A phenylalanine sits near the end of a helix, its greasy ring flanked in the sequence by two arginines. Around it lies a mixed surface of acidic, basic and aromatic side chains. This is the site we are looking at, on a YxcD family protein from Alicyclobacillus, and our sequence may represent just one domain of that protein.

Here is the target: MFGRNRRDFELSEPDIADACCDFIANRLGCMPQDVLVQLTFSDEDGFGAEITVRGIREKPMQQLDLIDAIQEYVADRDRFRGGDSGVTHVELQFAEHRGVYAIVQFL

The binder is a nanobody of 116 residues, and it starts as: QVQLQESGGGLVQAGGSLRLSCAASGNTFGIRPMGWYRQAPGKEREFVAGISYGGTDYADSVKGRFTISRDNAKNTVYLQMNSLKPEDTAVYYCAALKYRGPNIYWGQGTQVTVSS

Folding the sequences together gives this model.
Amino acid sequence: MFGRNRRDFELSEPDIADACCDFIANRLGCMPQDVLVQLTFSDEDGFGAEITVRGIREKPMQQLDLIDAIQEYVADRDRFRGGDSGVTHVELQFAEHRGVYAIVQFL
Amino acid sequence: QVQLQESGGGLVQAGGSLRLSCAASGNTFGIRPMGWYRQAPGKEREFVAGISYGGTDYADSVKGRFTISRDNAKNTVYLQMNSLKPEDTAVYYCAALKYRGPNIYWGQGTQVTVSS
Repeated sequence: MFGRNRRDFELSEPDIADACCDFIANRLGCMPQDVLVQLTFSDEDGFGAEITVRGIREKPMQQLDLIDAIQEYVADRDRFRGGDSGVTHVELQFAEHRGVYAIVQFL
Repeated sequence: QVQLQESGGGLVQAGGSLRLSCAASGNTFGIRPMGWYRQAPGKEREFVAGISYGGTDYADSVKGRFTISRDNAKNTVYLQMNSLKPEDTAVYYCAALKYRGPNIYWGQGTQVTVSS
């Protein structure tokens, strides 16, 4: 079930933003479409996200929050495909031509 | 709880198209993802397509022929099925999962029959 042959995959910036929308909406009790997410990266500050809900600025997400959101998002999608919601490892990455993306591994 | 109602199934000739709809009602807060499974006679139910609020996912057998979309305002998901083949014949089930929820909600199914 868990092994080195488990397929790695990547989440694009829009996928990560979707994960953050779900994460925030569930915790604030609003709809995901009410949440605006702007992913951030800098050498000084690392990864994060600016959050706006219905035009009101909310507490920013930090790197650990992004990882949690991605893990929850991937677990739900895996379960929806008939998977067993395995444990994941998430690595956030930045590339000038791609922006923020994530490498996800099922463990 | 959540009720899912499918529509749009029917009989179509090979090469034809159909558009399935699934409307969610009841306590729909936190539904993510939504999508479609199908079950042919004598076979296990299989995943067809799923959609989150921006991401889509498809079974290999339908990729490039089927397109899933969602109207969030109506809590409705659509499956546009093009270039239909006899092997697409099945009962198509709408499915939905609440954020971090343990169970998939299922519709009652709609029959799609593709004749040669």

None of these nanobodies has been made or tested, so every structure and every effect on binding is a prediction. Residues are numbered sequentially along each chain, without an antibody numbering scheme. In each round, a script mutates the current lead, and we compare the result with that lead. At the outset, the nanobody has no reliable placement on the target.

Round one is L97I, in the binder's CDR3 loop, and computed binding goes down. Isoleucine is as greasy as leucine but branches closer to the backbone. Neither version docks with confidence, so the comparison is uncertain and no contact can explain it. We keep Leu97.

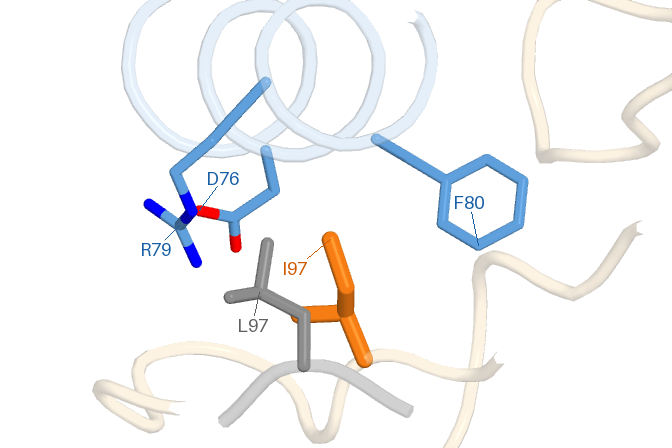
L97I beside target Asp76, Arg79 and Phe80, with the old side chain in gray, the new one in orange and target residues in blue. In every panel, a dashed line is a polar contact in that particular model; some don't hold up in repeat predictions, and the text doesn't count them.

Round two tries G54S in CDR2, and predicted binding is weaker. Serine adds a small hydroxyl-bearing side chain and restricts a flexible backbone. With the binder's position still unsettled, we can't say whether either matters. The starting design remains the current lead.

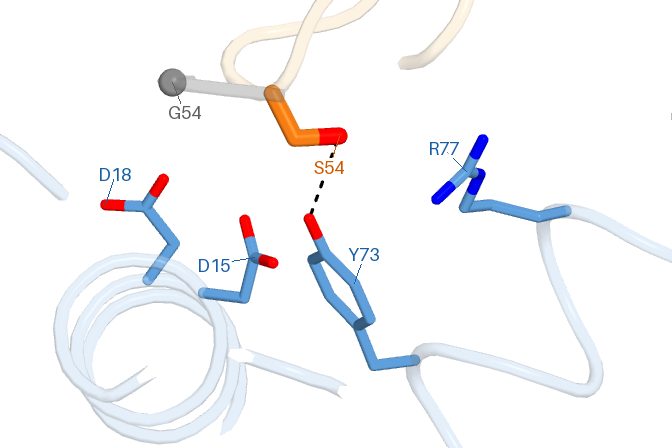
G54S, shown with target Asp15, Asp18, Tyr73 and Arg77.

In round three, G30S makes the same exchange in CDR1 and comes out behind in the prediction. Again there is no trustworthy pose before or after, so this is weak evidence about the position. Gly30 stays.

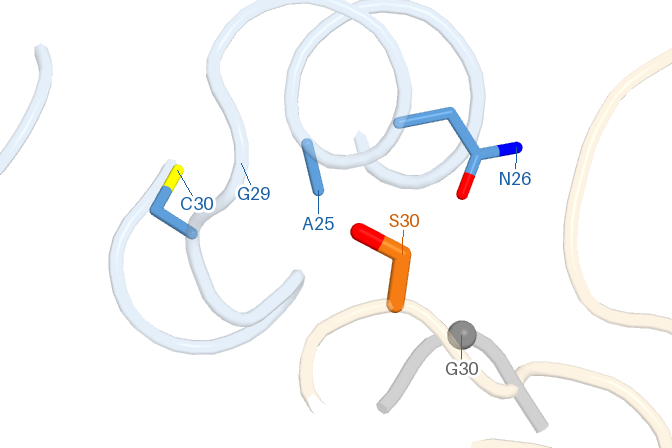
G30S, shown with target Ala25, Asn26, Gly29 and Cys30.

Round four brings G55M, in CDR2, and computed binding goes up sharply. We now have a confident complex. The methionine lies against the target's Phe9 and Leu11, in strand structure, and against Tyr73 and Arg77 on a helix. A long, flexible, nonpolar side chain suits such a patch, and it plausibly provides an anchor that glycine cannot. This becomes the current lead.

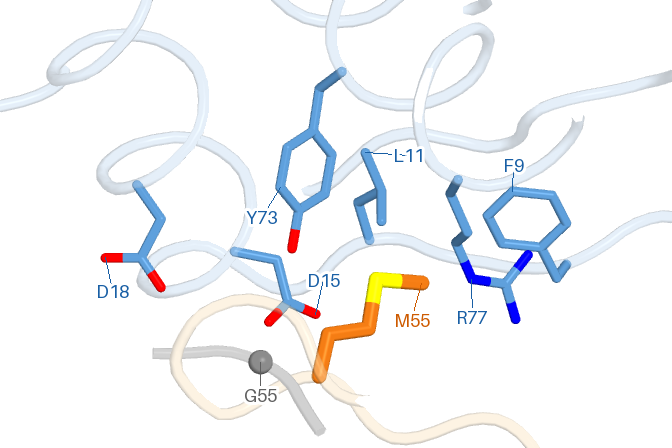
G55M among target Phe9, Leu11, Asp15, Asp18, Tyr73 and Arg77.

Round five pairs Y53K in CDR2 with Y99A in CDR3, giving a much poorer predicted binder. In the lead, the binder's Tyr53 rests on target Asp18 and Asp22 and hydrogen-bonds to Asp22. Its Tyr99 touches target Asp22 and Asn26 and hydrogen-bonds to Glu72. With both rings gone, the pose becomes uncertain again. Lysine might seem a natural partner for those aspartates, but we can't separate its effect from the alanine's. Both mutations are dropped.

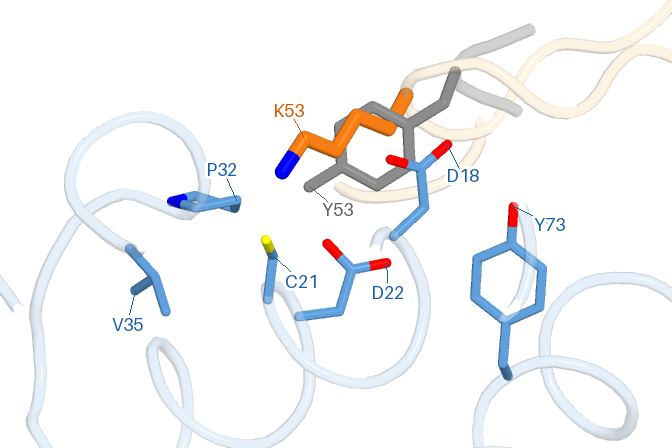
Y53K, shown with target Asp18, Cys21, Asp22, Pro32, Val35 and Tyr73.

For round six we have P33F in CDR1, and predicted binding is far stronger. Proline touches the target's Asp76 and Phe80. Phenylalanine keeps those contacts and extends to Tyr73 and Arg77, spanning one face of the helix. Next door, the binder's Arg32 gains hydrogen bonds to the backbone of target Ala19 and Glu72 and settles against Asp76, although binder Asp57 stops packing against target Arg77. The likely benefit is a ring that fills the space between the target's aromatics while helping to seat its own neighbour. Phe33 is carried forward.

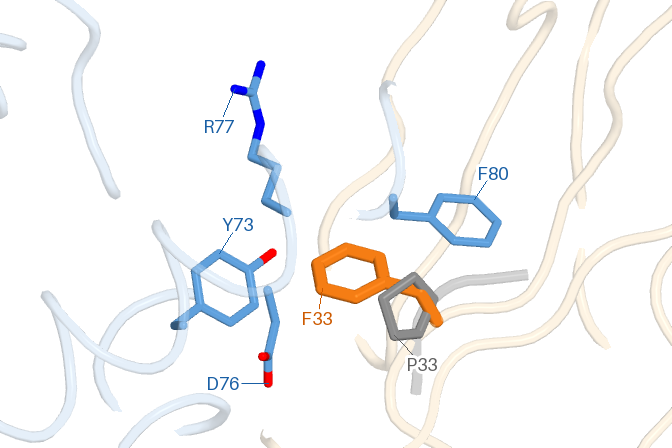
P33F against target Tyr73, Asp76, Arg77 and Phe80.

Round seven, F29W in CDR1, leaves computed binding about level. Phenylalanine touches the target's Cys30 and Met31, while tryptophan touches only Met31, and the binder's Tyr53 loses contact with target Pro32. The extra bulk seems to buy nothing here, and the lead keeps Phe29.

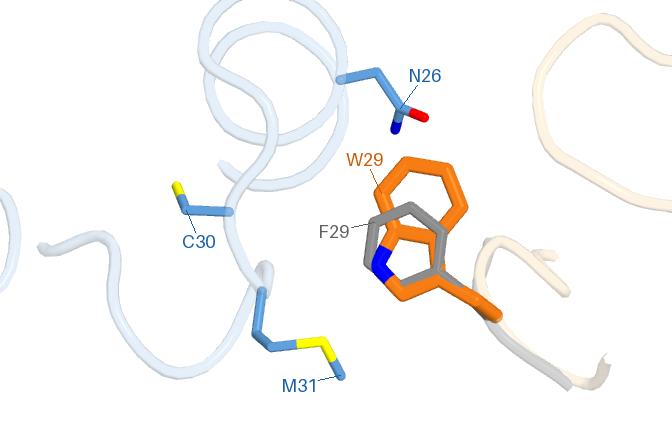
F29W near target Asn26, Cys30 and Met31.

Round eight returns to G54S, and this time it comes out ahead in the prediction. Glycine only grazes the target's Asp18, whereas serine hydrogen-bonds to target Ser12, and the whole pose shifts. The binder's Phe29 moves from target Met31 to Pro32 and Gln33. Its Arg32 comes against Asp18 and gives up its bonds to the backbone of Ala19 and Glu72. The new hydrogen bond may help, though the movement makes a single cause hard to assign.

Notice that this very mutation lost in round two, before Met55 and Phe33 were present. A small polar group may pay off only once the binder is held in place. Ser54 joins the current lead.

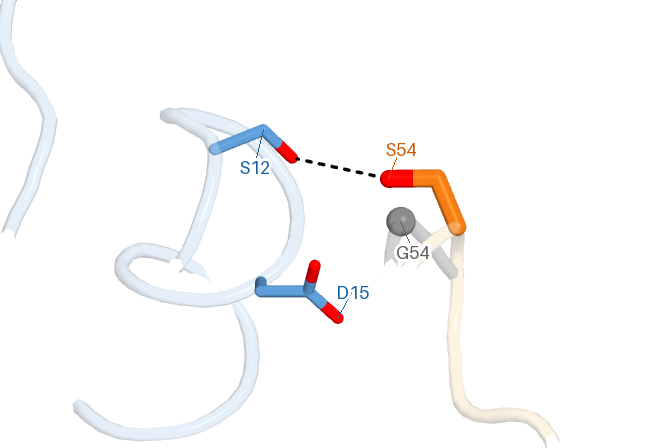
G54S with target Ser12 and Asp15, the old binder overlaid on the new pose.

Round nine combines F33L and Y99F, and computed binding goes down steeply. Leucine retains the target's Asp76 and Phe80 but loses Tyr73 and Arg77. At binder position 99, tyrosine lies against target Asp22, Met31 and Pro32, while phenylalanine, lacking the hydroxyl, meets only Asn26. The pose moves again, with new contacts from binder Met55 and Leu97 and lost ones from Phe29 and Arg32. Either mutation could be responsible, and neither is kept.

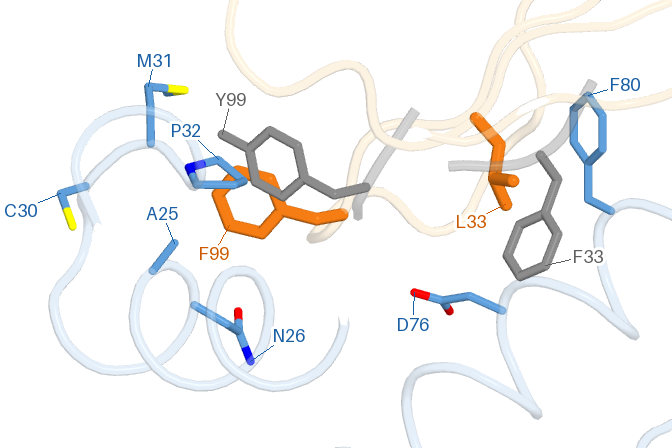
Y99F and F33L, shown with target Ala25, Asn26, Cys30, Met31, Pro32, Asp76 and Phe80.

With N103D in round ten, predicted binding is essentially unchanged. This CDR3 position makes no lasting contact with the target as either asparagine or aspartate, so the new charge has no evident partner. The binder's Tyr99 slips off target Met31 at little apparent cost. The lead is unchanged.

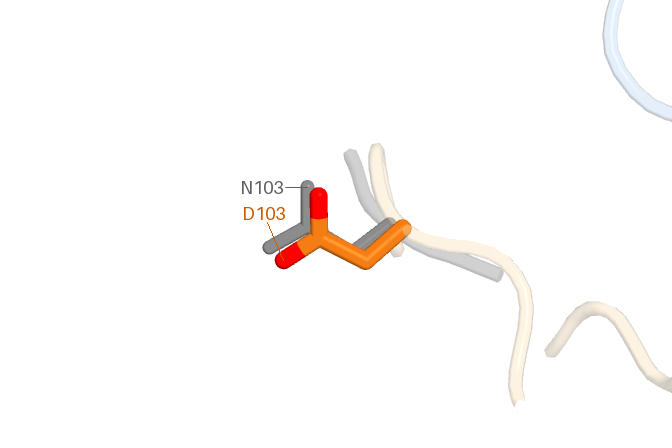
N103D, with no target residue near enough to be drawn.

Round eleven makes F29I and Y53R together, and the result is a better predicted binder. At binder position 29, isoleucine touches target Met31 in place of Pro32 and Gln33. At position 53, tyrosine had rested on target Pro14, with a backbone hydrogen bond to Asp15. Arginine instead lies along Asp18 and forms salt bridges with Asp18 and Asp22.

The binder's Arg32, meanwhile, leaves Asp18, returns to Asp76 and recovers its bonds to the backbone of Ala19 and Glu72. Framework Tyr37 loses a hydrogen bond to the backbone of target Arg81. Sharing the acidic surface between two arginines makes chemical sense, but the credit belongs to the pair of mutations, and both enter the current lead.

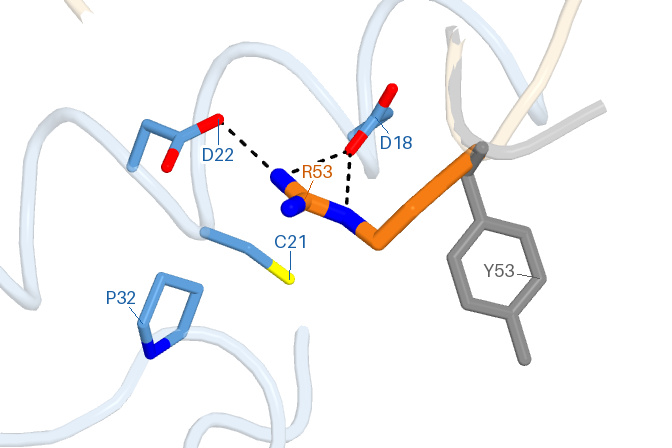
Y53R with target Asp18, Cys21, Asp22 and Pro32, the old binder overlaid on the new pose.

Round twelve is G35Y, at the end of CDR1, and predicted binding is weaker. Glycine sits just within reach of the target's Phe80. Tyrosine makes a hydrogen bond to the backbone of Arg77, but the binder shifts. Its Arg32 trades the bonds to target Ala19 and Glu72 for a salt bridge with Asp18, its Ser52 bonds to Asp15, and its Ile29 leaves Met31. The ring probably needs more room than the existing fit allows, so Gly35 stays.

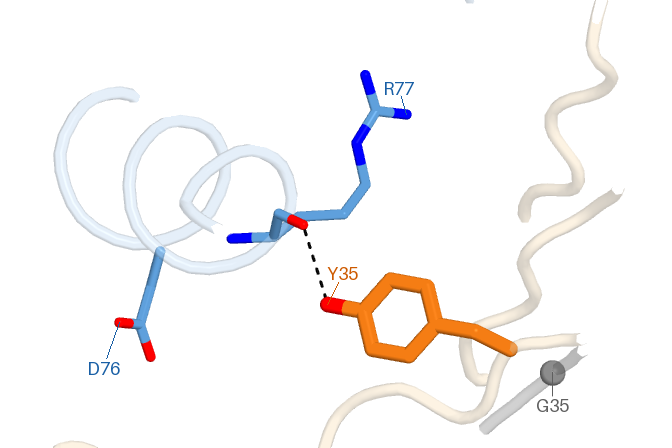
G35Y beside target Asp76 and Arg77.

In round thirteen, F33W comes out far behind in the prediction. Tryptophan still covers the target's Asp76, Arg77 and Phe80, but misses Tyr73. The binder's Arg32 loses its bonds to the backbone of Ala19 and Glu72, and its Ser54 loses a hydrogen bond to Asp18. Being aromatic appears not to be enough, since the larger ring seems to unsettle its neighbours. We keep Phe33.

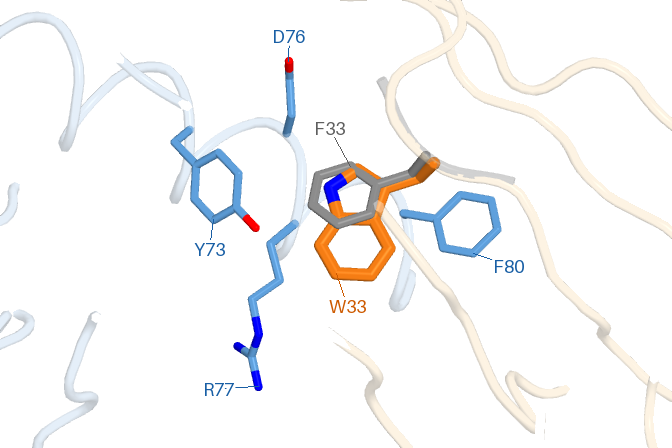
F33W against target Tyr73, Asp76, Arg77 and Phe80.

Round fourteen takes F33L on its own, and computed binding goes down by a wide margin. As before, leucine reaches the target's Asp76 and Phe80 but not Tyr73 or Arg77, and the binder's Arg32 lets go of Ala19. This suggests leucine alone could account for the drop in round nine, leaving the effect of Y99F unknown. The lead holds.

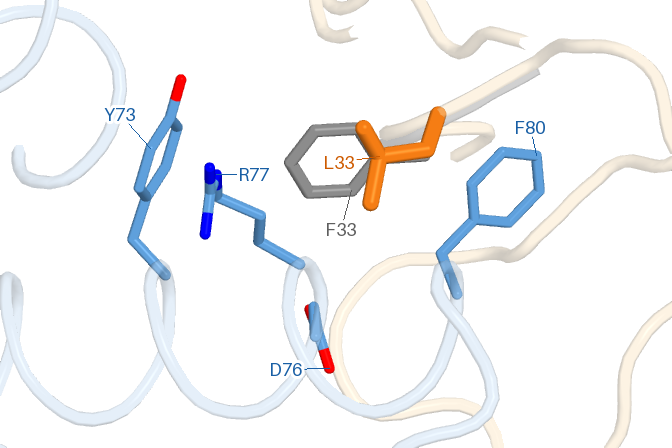
F33L against target Tyr73, Asp76, Arg77 and Phe80.

Round fifteen changes two CDR2 residues, S54R and D57H, and predicted binding is much weaker. In the current lead, Ser54 nestles against target Asp15 and Asp18 and hydrogen-bonds to both, as well as to Tyr73. Arginine, despite its complementary charge, hardly reaches Asp18. The binder's Asp57 has salt bridges to target Arg77 and Arg81, while histidine merely leans on Arg77. Binder Met55 also exchanges Arg77 for Asp15. Two polar networks disappear together, so we can't divide the blame, and both mutations are discarded.

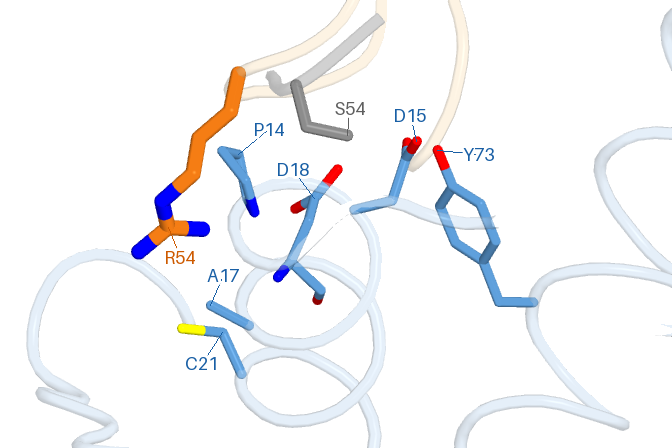
S54R among target Pro14, Asp15, Ala17, Asp18, Cys21 and Tyr73.

F33T, in round sixteen, makes a far poorer predicted binder. Small, polar threonine keeps only the target's Phe80. The binder's Arg32 loses its bond to Ala19, Arg53 its salt bridge to Asp22, and Ser54 its packing against Asp15, while Met55 picks up Leu11. Proline, leucine, tryptophan and threonine all miss Tyr73, which suggests that phenylalanine's particular shape is what suits this spot. It stays.

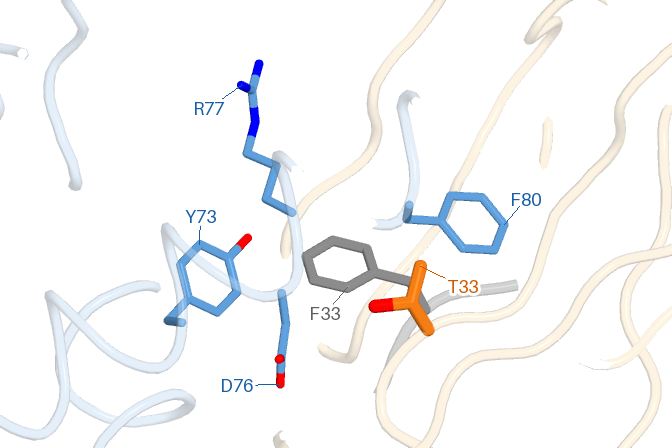
F33T against target Tyr73, Asp76, Arg77 and Phe80.

Round seventeen tries D57Q, and computed binding holds roughly steady. Glutamine replaces aspartate's salt bridges to target Arg77 and Arg81 with hydrogen bonds and packs against both, while binder Ile104 gains a contact with Phe80. The negative charge looks dispensable as long as a polar group still engages those arginines. With no clear gain, the lead retains Asp57.

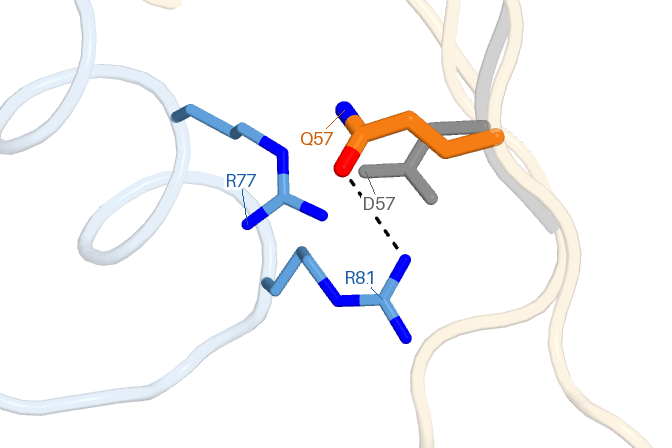
D57Q facing target Arg77 and Arg81.

Round eighteen is R32Y in CDR1, and it comes out a long way behind in the prediction. Tyrosine packs against the same target residues as arginine, namely Asp22, Tyr73 and Asp76. But the salt bridges to those aspartates vanish, along with the hydrogen bonds to the backbone of Ala19 and Glu72. The binder's Ser52 and Ser54 lose contacts too, and small gains at Tyr37 and Met55 don't compensate. Filling this space seems insufficient without arginine's charge and hydrogen-bond donors, so Arg32 stays.

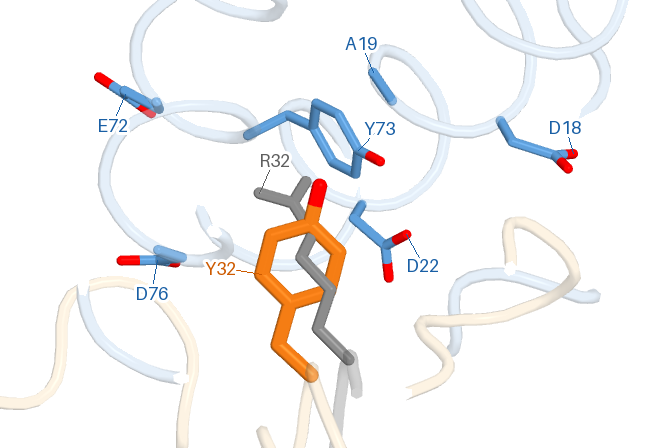
R32Y among target Asp18, Ala19, Asp22, Glu72, Tyr73 and Asp76.

The best design overall is the one from round eleven, carrying F29I, P33F, Y53R, G54S and G55M. It has a confidently modelled interface and far stronger predicted binding than the start.

Its sequence is: QVQLQESGGGLVQAGGSLRLSCAASGNTIGIRFMGWYRQAPGKEREFVAGISRSMTDYADSVKGRFTISRDNAKNTVYLQMNSLKPEDTAVYYCAALKYRGPNIYWGQGTQVTVSS

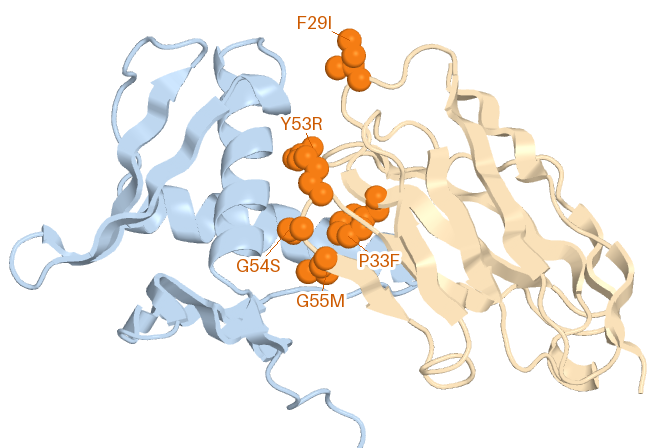
The whole final complex, with the target in pale blue, the binder in pale orange and the side chains that differ from the start as orange spheres.

So what does this target want? The predictions favor two nonpolar anchors. One is methionine at binder position 55, against target Phe9, Tyr73 and Arg77. The other is phenylalanine at 33, reaching from target Tyr73 to Phe80. That exposed Phe80 is also enclosed by the binder's Tyr37, Phe47, Ala95 and Leu97.

Beside these anchors, the predictions favor arginine at binder position 32, between target Asp22 and Asp76, and a small serine at 54, bonding to Asp15, Asp18 and Tyr73. Arginine at 53 suits Asp18 and Asp22, though it arrives only together with Ile29. Position 57 takes aspartate or glutamine opposite the target's Arg77 and Arg81. In CDR3, the binder's Tyr99 and Arg100 both engage target Glu72, but neither is tested alone.

The predictions argue against a larger or smaller residue at binder position 33, a bulky ring at 35, and trading the arginine at 32 for tyrosine. Extra bulk at 29 or a negative charge at 103 offers no computed gain. What they favor is a close nonpolar fit along the helix that carries Phe80, with well-placed polar partners for the charges on either side.